The binder, a nanobody, covers a helix and the strand that follows it at the C-terminal end of the sulfurtransferase subunit TusB from Candidatus Methylospira mobilis. All structures and outcomes here are computed rather than measured, and real binding may differ.

Target sequence: MSTLHLLSQPQALEACLSRAEEGDVVLILGAGALVCRHPEKCATRINLQWRVMRDALEMHGITEARLPHSLQCIDYAAFVDLAAAASRCLSWF

Starting nanobody: QVQLVESGGGLVQAGDSLTLSCAASGRTSSIYSMGWFRQHPGKEREFVASILRSDGSTYYADSVKGRFTISRDDVKNMVYLQMNSLKPEDTAVYYCAAFVRFPRPGVDEYYWYWGQGTQVTVSS

Structure prediction before any mutation:
């Protein structure tokens, strides 16, 4: 059973990563997408699963094709399925 | 702390309409969103539709968009799923779900609460 972490603000990244454990999923949404301009912190945490909302990338003008493969872009339906499968969700702000 | 009770399932023919209802009780003020999932025989539960409590924004799975409509009655704490133009592939157990928010310092915790499910069967 894994935790789904919701990262909606870039400044909450460190707090999120300090709590995240092996096998957890980090979903980037809203203003959190600004983290994707410098994705190297995401790439160094290979024990986490990374997702980003497509609408968040579009809102901040970030091109999906330029993201590392480990950072998977998803839509709302996939987000809801992830949230429903997680034992809990933590929203970092 | 949140209880959900579905009603309205049944057996219908392809092309028919059906309305599902879900009554929420308990600490309903903590509900962030409500919605519907369905589970086909032998498959994982999948998202159907949801509605936010804050502003009533709605979201739909692609497979039901244009045919299904989710709505709410905030006074009665009810959520409805209007299902039109039903197809045999809509046959499933439909679950009402609530995404409930528990505030914590610096982070919010969210949990899903589920109803018992109601069977919808669409014959060809």
């Amino acid at each position: 059973m894994s935790t789904l972490h919701l990262l909606s603000q870039p400044q909450a990244l460190e707090a999120c990563l300090s709590r995240a454990e092996e096998g957890d999923v980090v979903l980037i949404l809203g203003a959190g997408a600004l983290v994707c301009r410098h994705p190297e912190k995401c790439a160094t945490r290979i024990n986490l699963q990374w997702r980003v909302m497509r609408d968040a990338l579009e809102m901040h003008g970030i091109t999906e094709a330029r993201l590392p493969h480990s950072l998977q872009c998803i839509d709302y339906a996939a987000f809801v399925d992830l949230a429903a499968a997680a034992s809990r969700c933590l929203s970092w702000f | 702390q949140v209880q959900l009770v579905e009603s309205g399932g049944g057996l219908v023919q392809a092309g028919d309409s059906l309305t599902l209802s879900c009554a929420a009780s308990g600490r309903t003020s903590s509900i962030y969103s409500m919605g519907w999932f369905r589970q086909h025989p032998g498959k994982e539960r999948e998202f159907v539709a949801s509605i936010l409590r804050s502003d009533g924004s709605t979201y739909y799975a692609d497979s039901v968009k244009g045919r299904f409509t989710i709505s709410r009655d905030d006074v009665k704490n009810m959520v409805y799923l209007q299902m039109n133009s039903l197809k045999p592939e809509d046959t499933a157990v439909y679950y009402c779900a609530a995404f409930v928010r528990f505030p914590r310092p610096g982070v919010d915790e969210y949990y899903w609460y589920w109803g018992q499910g109601t069977q919808v069967t669409v014959s060809s």

Numbering runs sequentially along each chain, not by an antibody scheme. The target's helix presents Tyr76, Ala77, Val80, Asp81, Ala83 and Ala84 to the nanobody's framework, CDR2 and part of CDR3. The target's strand, Arg88 to Trp92, and the adjoining Phe93 lie alongside CDR3 residues 107 to 111. Every substitution is in the binder, and the starting design is the first running best.

## Mutant 1

Tyr110Trp is set against the running best, and its predicted binding is far inferior. Tyr110 in CDR3 pairs its backbone with target Cys89 and rests against Ser91. The mutant cannot be placed reliably, perhaps because the larger indole disturbs that pairing.

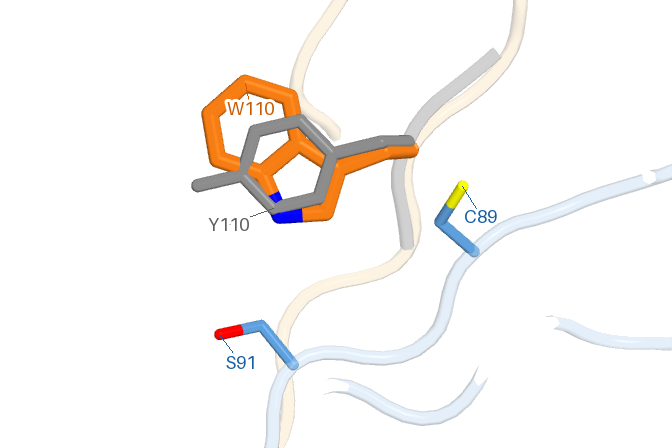
Tyr110Trp beside target Cys89 and Ser91, with the old side chain gray, the new one orange and target residues blue. Dashes in these pictures mark polar contacts in a single prediction; only those that persist from model to model count as bonds in the text.

## Mutant 2

Versus the running best, Ser50Trp/Asp108Trp is predicted to bind far worse. Ser50 in CDR2 hydrogen-bonds to target Tyr76, while Asp108 in CDR3 pairs with the Ser91 backbone and touches Phe93. No dependable pose emerges, and either bulky ring could be responsible.

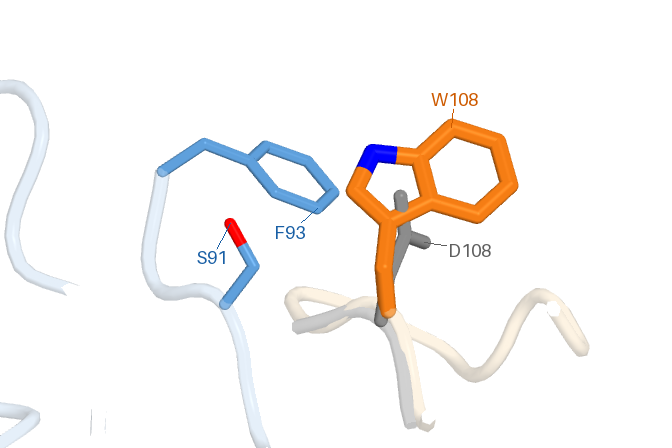
Asp108Trp with target Ser91 and Phe93.

## Mutant 3

Against the target, Ser50Val/Asp108Glu/Tyr110Trp performs far worse than the running best in the model, and its placement is uncertain. Valine lacks the hydroxyl that bonds to target Tyr76, and glutamate extends the acid beside Phe93. Tyr110Trp is already damaging alone, so little can be learned about the other two.

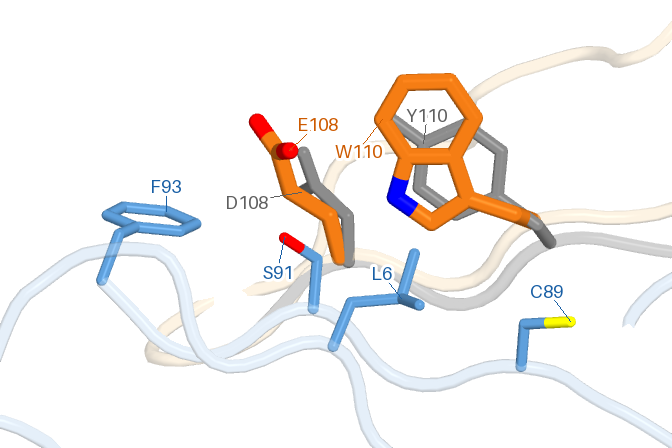
Tyr110Trp and Asp108Glu with target Leu6, Cys89, Ser91 and Phe93.

## Mutant 4

According to the structural model, Tyr32His/Tyr111Gln/Trp112Val increases binding, and it becomes the running best. Position 32 in CDR1 has no steady contact before or after. In CDR3, Gln111 gives up the tyrosine's contact with target Arg88. Val112 keeps Ala84 but loses the tryptophan's contacts with Val80 and Ala83, including a hydrogen bond to the Ala83 backbone.

Binder Phe99 also trades target Cys89 for Ala84. These mostly lost contacts do not explain the gain, and no one substitution can be credited.

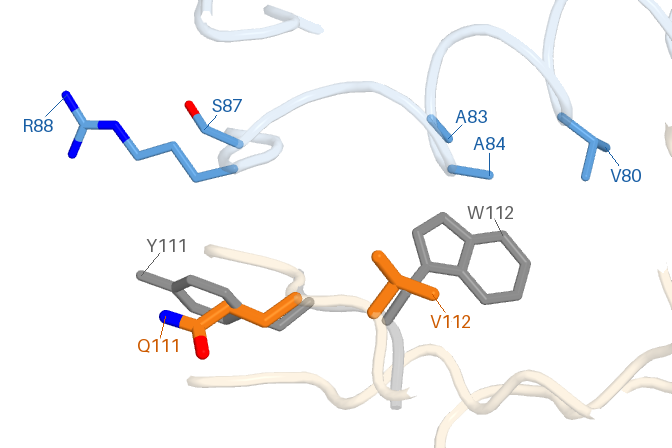
Trp112Val and Tyr111Gln with target Val80, Ala83, Ala84, Ser87 and Arg88.

## Mutant 5

With Phe99Leu/Asp108Leu/Glu109Asp, predicted binding suffers badly. In the running best, CDR3 residue Phe99 covers target Ala83 and Ala84, Asp108 meets Ser91 and Phe93, and Glu109 lies against Leu90. The mutant has no trustworthy pose, though the shorter side chains at 99 and 109 may fall short of their partners.

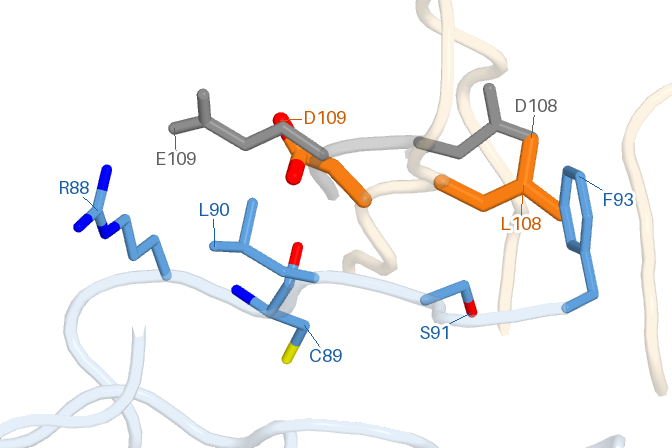
Asp108Leu and Glu109Asp with target Arg88, Cys89, Leu90, Ser91 and Phe93.

## Mutant 6

Compared with the running best, Tyr59Leu/Val107Thr shows far inferior predicted binding and no settled position. Tyr59 in CDR2 leans on target Tyr76, and Val107 sits against Leu90, Ser91 and Trp92. Removing the aromatic ring or adding a hydroxyl near hydrophobic residues could each be costly.

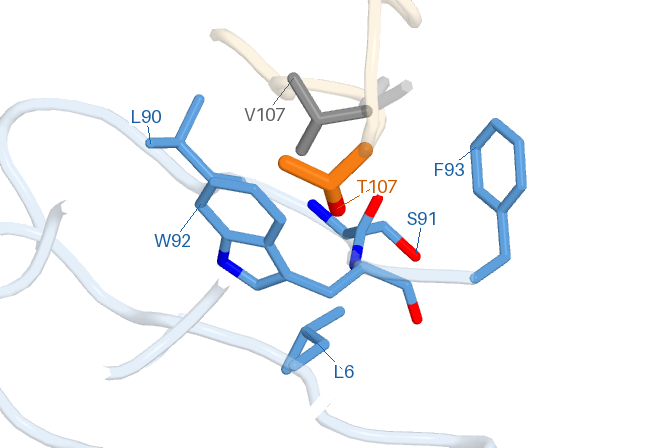
Val107Thr, overlaid on the earlier design's pose, with target Leu6, Leu90, Ser91, Trp92 and Phe93.

## Mutant 7

Versus the running best, Gly106Trp is expected to bind about equally well. Gly106 in CDR3 only grazes target Trp92 and Phe93, whereas Trp106 forms a backbone hydrogen bond with Phe93. There seems to be room for bulk here, but without a clear benefit the substitution is not kept.

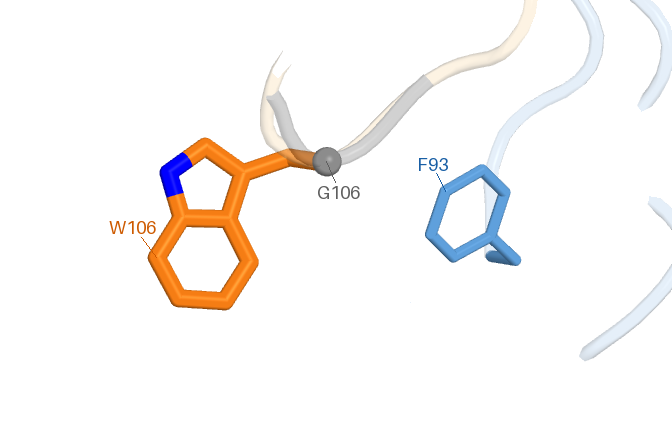
Gly106Trp with target Phe93.

## Mutant 8

Ser50His/Asp108Leu performs better than the running best in the prediction and replaces it. His50 preserves the hydrogen bond to target Tyr76, although framework Phe47 loses touch with that residue. Leu108 keeps the backbone bond to target Ser91 and the contact with Phe93.

A hydrocarbon plausibly suits that phenyl ring better than a carboxylate does, but the two substitutions are not separated. Leu108 also appears in mutant 5, which suggests the loss there comes from position 99 or 109.

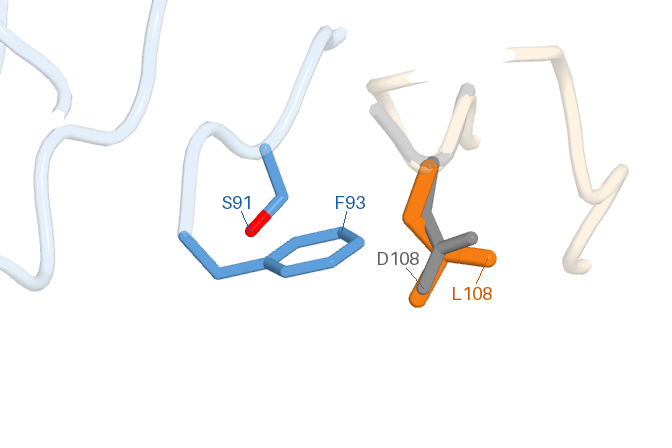
Asp108Leu with target Ser91 and Phe93.

## Mutant 9

According to the model, Leu52Val/Phe99Ile/Val107Leu sharply decreases binding and leaves the pose unresolved. Leu52 in CDR2 only brushes target Tyr76, while Phe99 covers Ala83 and Ala84 and Val107 meets Leu90 to Trp92. All three stay hydrophobic, so shape may matter, though the responsible position is unclear.

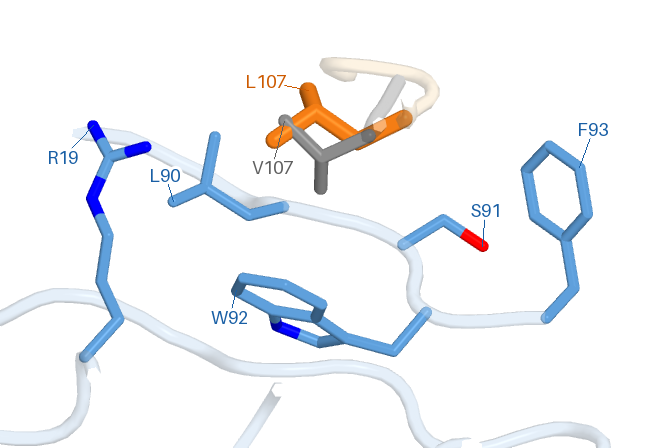
Val107Leu with target Arg19, Leu90, Ser91, Trp92 and Phe93.

## Mutant 10

With Glu109Asn, computed binding suffers greatly. Glu109 lies against target Arg88 and Leu90, and in the starting design it forms a salt bridge with that arginine. Asparagine is shorter and uncharged, and the model cannot dock the mutant with confidence. Both reach and charge may matter.

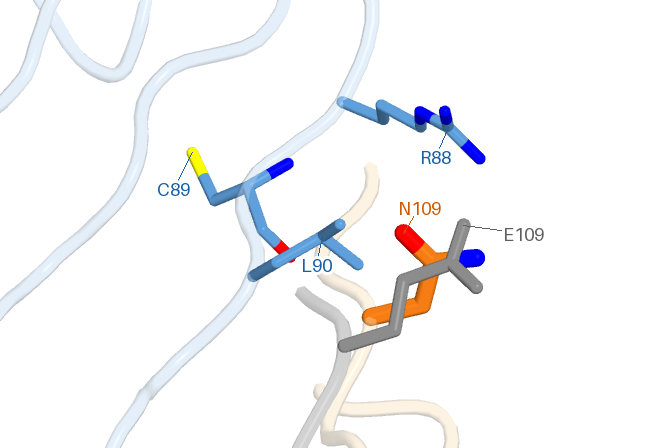
Glu109Asn with target Arg88, Cys89 and Leu90.

## Mutant 11

Leu108Ile is set against the running best, and its predicted binding is superior, so it is carried forward. Both residues pair with the target Ser91 backbone and touch Phe93, so the contacts do not explain the difference. Beta-branched isoleucine favors an extended backbone and may steady the pairing.

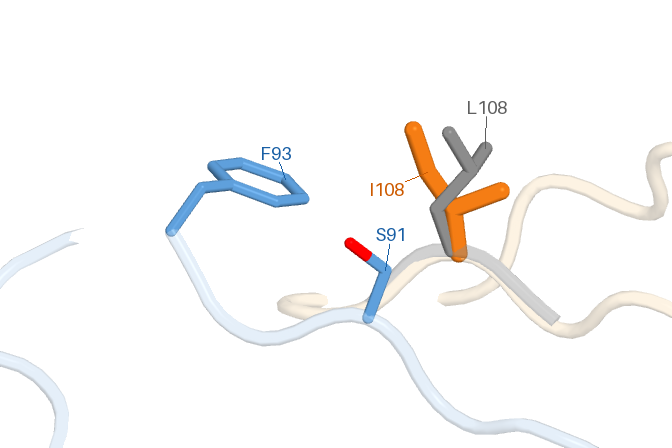
Leu108Ile with target Ser91 and Phe93.

## Mutant 12

Versus the running best, Phe99Ile/Glu109Trp is predicted to bind far worse, with no reliable pose. Phe99 now spans target Val80, Ala83 and Ala84, a patch isoleucine may cover poorly. Trp109 removes the acid beside target Arg88 and Leu90. Either could account for the drop.

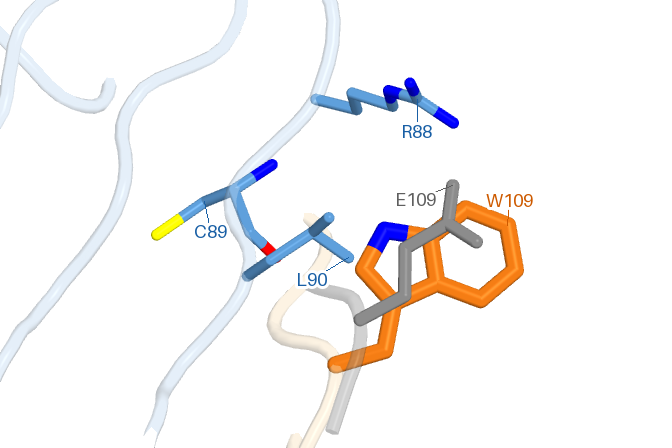
Glu109Trp with target Arg88, Cys89 and Leu90.

## Mutant 13

Against the target, Phe99Met performs far worse than the running best in the model. Where the ring covers target Val80, Ala83 and Ala84, methionine only skims Ala83. Binder Phe47 loses its backbone hydrogen bond with target Asp81, Glu109 leaves Arg88 and Val112 leaves Ala84, although Tyr110 gains side-on contact with Cys89.

This isolated substitution suggests that a broad, rigid ring over these small helix residues supports the surrounding interface.

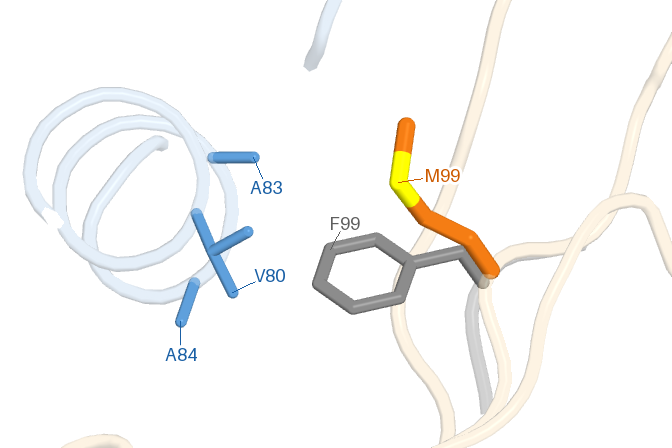
Phe99Met with target Val80, Ala83 and Ala84.

## Mutant 14

According to the structural model, Gly106Leu/Ile108Leu/Tyr110Leu greatly decreases binding. Leu106 remains at the fringe of target Trp92 and Phe93. Leu108 keeps its Ser91 backbone bond but loses Phe93, and Leu110 keeps its Cys89 backbone bond while shifting its packing from Ser91 to Cys89.

Backbone pairing alone thus seems insufficient. Undoing the isoleucine probably contributes, but the share of each substitution is unknown.

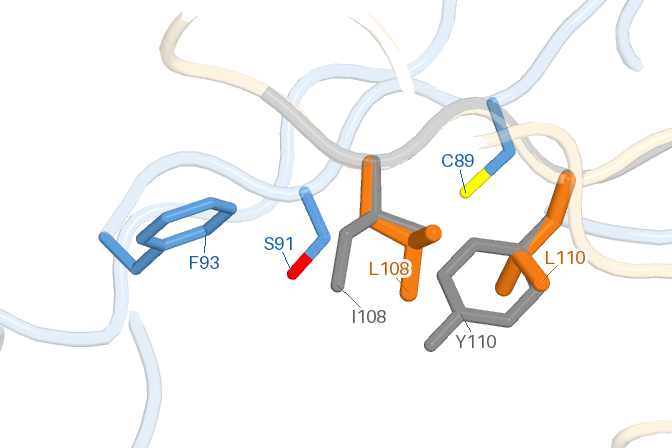
Ile108Leu and Tyr110Leu with target Cys89, Ser91 and Phe93.

## Mutant 15

With Phe99Ile/Val107Trp, predicted binding suffers heavily and no firm pose is found. The ring over target Val80, Ala83 and Ala84 is gone, and an indole replaces the valine beside Leu90 to Trp92. Losing Phe99 could be enough, so tryptophan at 107 cannot be judged.

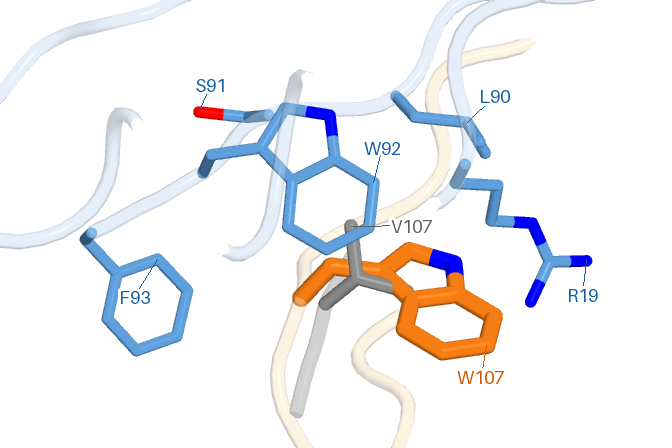
Val107Trp with target Arg19, Leu90, Ser91, Trp92 and Phe93.

## Mutant 16

Compared with the running best, Phe99Leu/Val107Asn has far inferior computed binding, and its placement is doubtful. Asparagine brings a polar amide to a site beside target Leu90 and Trp92. Its effect is again obscured by the loss of the Phe99 ring from the helix.

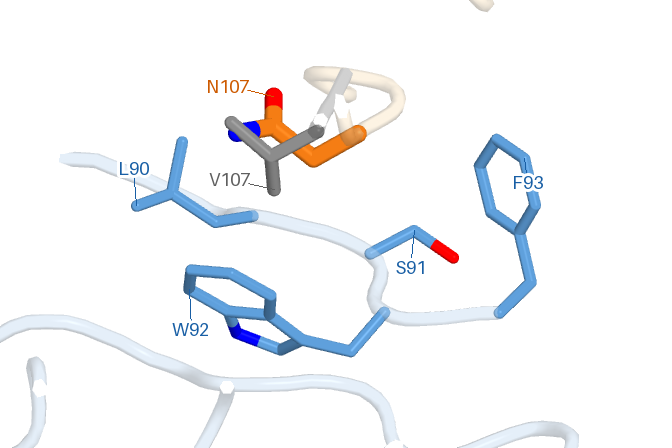
Val107Asn with target Leu90, Ser91, Trp92 and Phe93.

## Mutant 17

Versus the running best, Phe99Asn/Ile108Asp/Val112Trp is expected to bind far worse. Asn99 makes no lasting contact with the target. Asp108 retains Ser91 and Phe93, and Trp112 recovers target Val80, Ala83 and the hydrogen bond to the Ala83 backbone. Binder Glu109 loses target Arg88, while Tyr110 gains packing against Cys89.

The restored tryptophan apparently cannot offset losing Phe99 and Ile108 together.

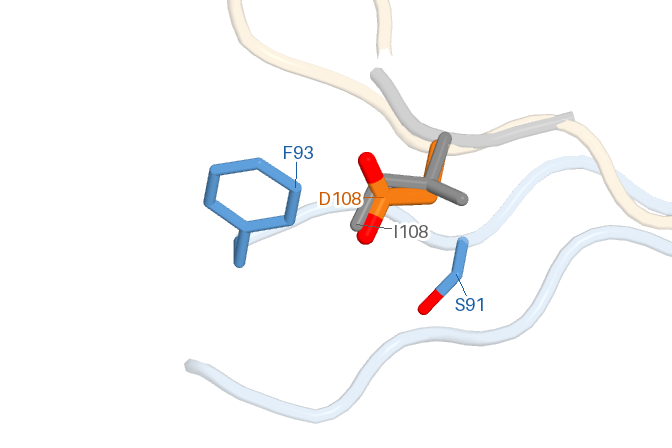
Ile108Asp with target Ser91 and Phe93.

## Mutant 18

Val107Tyr performs about on par with the running best in the model and is not kept. Tyr107 holds target Leu90 and Trp92, loses Ser91 and adds a hydrogen bond to Arg19. Binder Glu109 loses target Arg88, while Tyr110 gains packing against Cys89. These changes may cancel, and bulk alone seems no obstacle at 107.

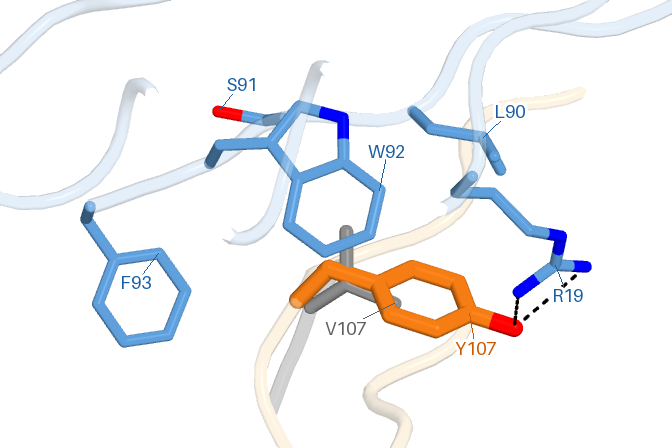
Val107Tyr with target Arg19, Leu90, Ser91, Trp92 and Phe93.

## The overall best and what the target wants

The best design is mutant 11, which carries Tyr32His/Ser50His/Asp108Ile/Tyr111Gln/Trp112Val. It is predicted to bind far better than the start, with a confidently modelled interface.

Final nanobody: QVQLVESGGGLVQAGDSLTLSCAASGRTSSIHSMGWFRQHPGKEREFVAHILRSDGSTYYADSVKGRFTISRDDVKNMVYLQMNSLKPEDTAVYYCAAFVRFPRPGVIEYQVYWGQGTQVTVSS

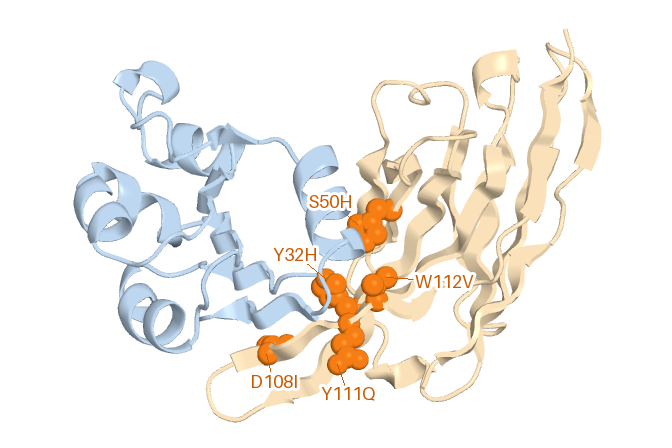
The final complex, with the target pale blue, the binder pale orange and side chains that differ from the start as orange spheres.

On the target's helix, the predictions favor phenylalanine at binder position 99, over Val80, Ala83 and Ala84. Framework Phe37, Phe47 and Trp114, never varied, add hydrophobic cover, and Val112 suffices beside target Ala84. Target Tyr76 is met by the binder's Tyr59 ring and a hydrogen-bonding His50.

Along the target's strand, the predictions favor backbone pairing from binder 108 to Ser91 and from 110 to Cys89. The preferred side chains are isoleucine at 108 beside target Phe93, glutamate at 109 beside Arg88 and Leu90, and tyrosine at 110. Position 107 accepts valine or tyrosine against target Leu90 and Trp92, and 106 tolerates tryptophan without gain.

The substitutions to avoid are those at Phe99, Glu109 and Tyr110. Each position has a single substitution that sharply lowers predicted binding, and no combination that alters any of them escapes a large loss.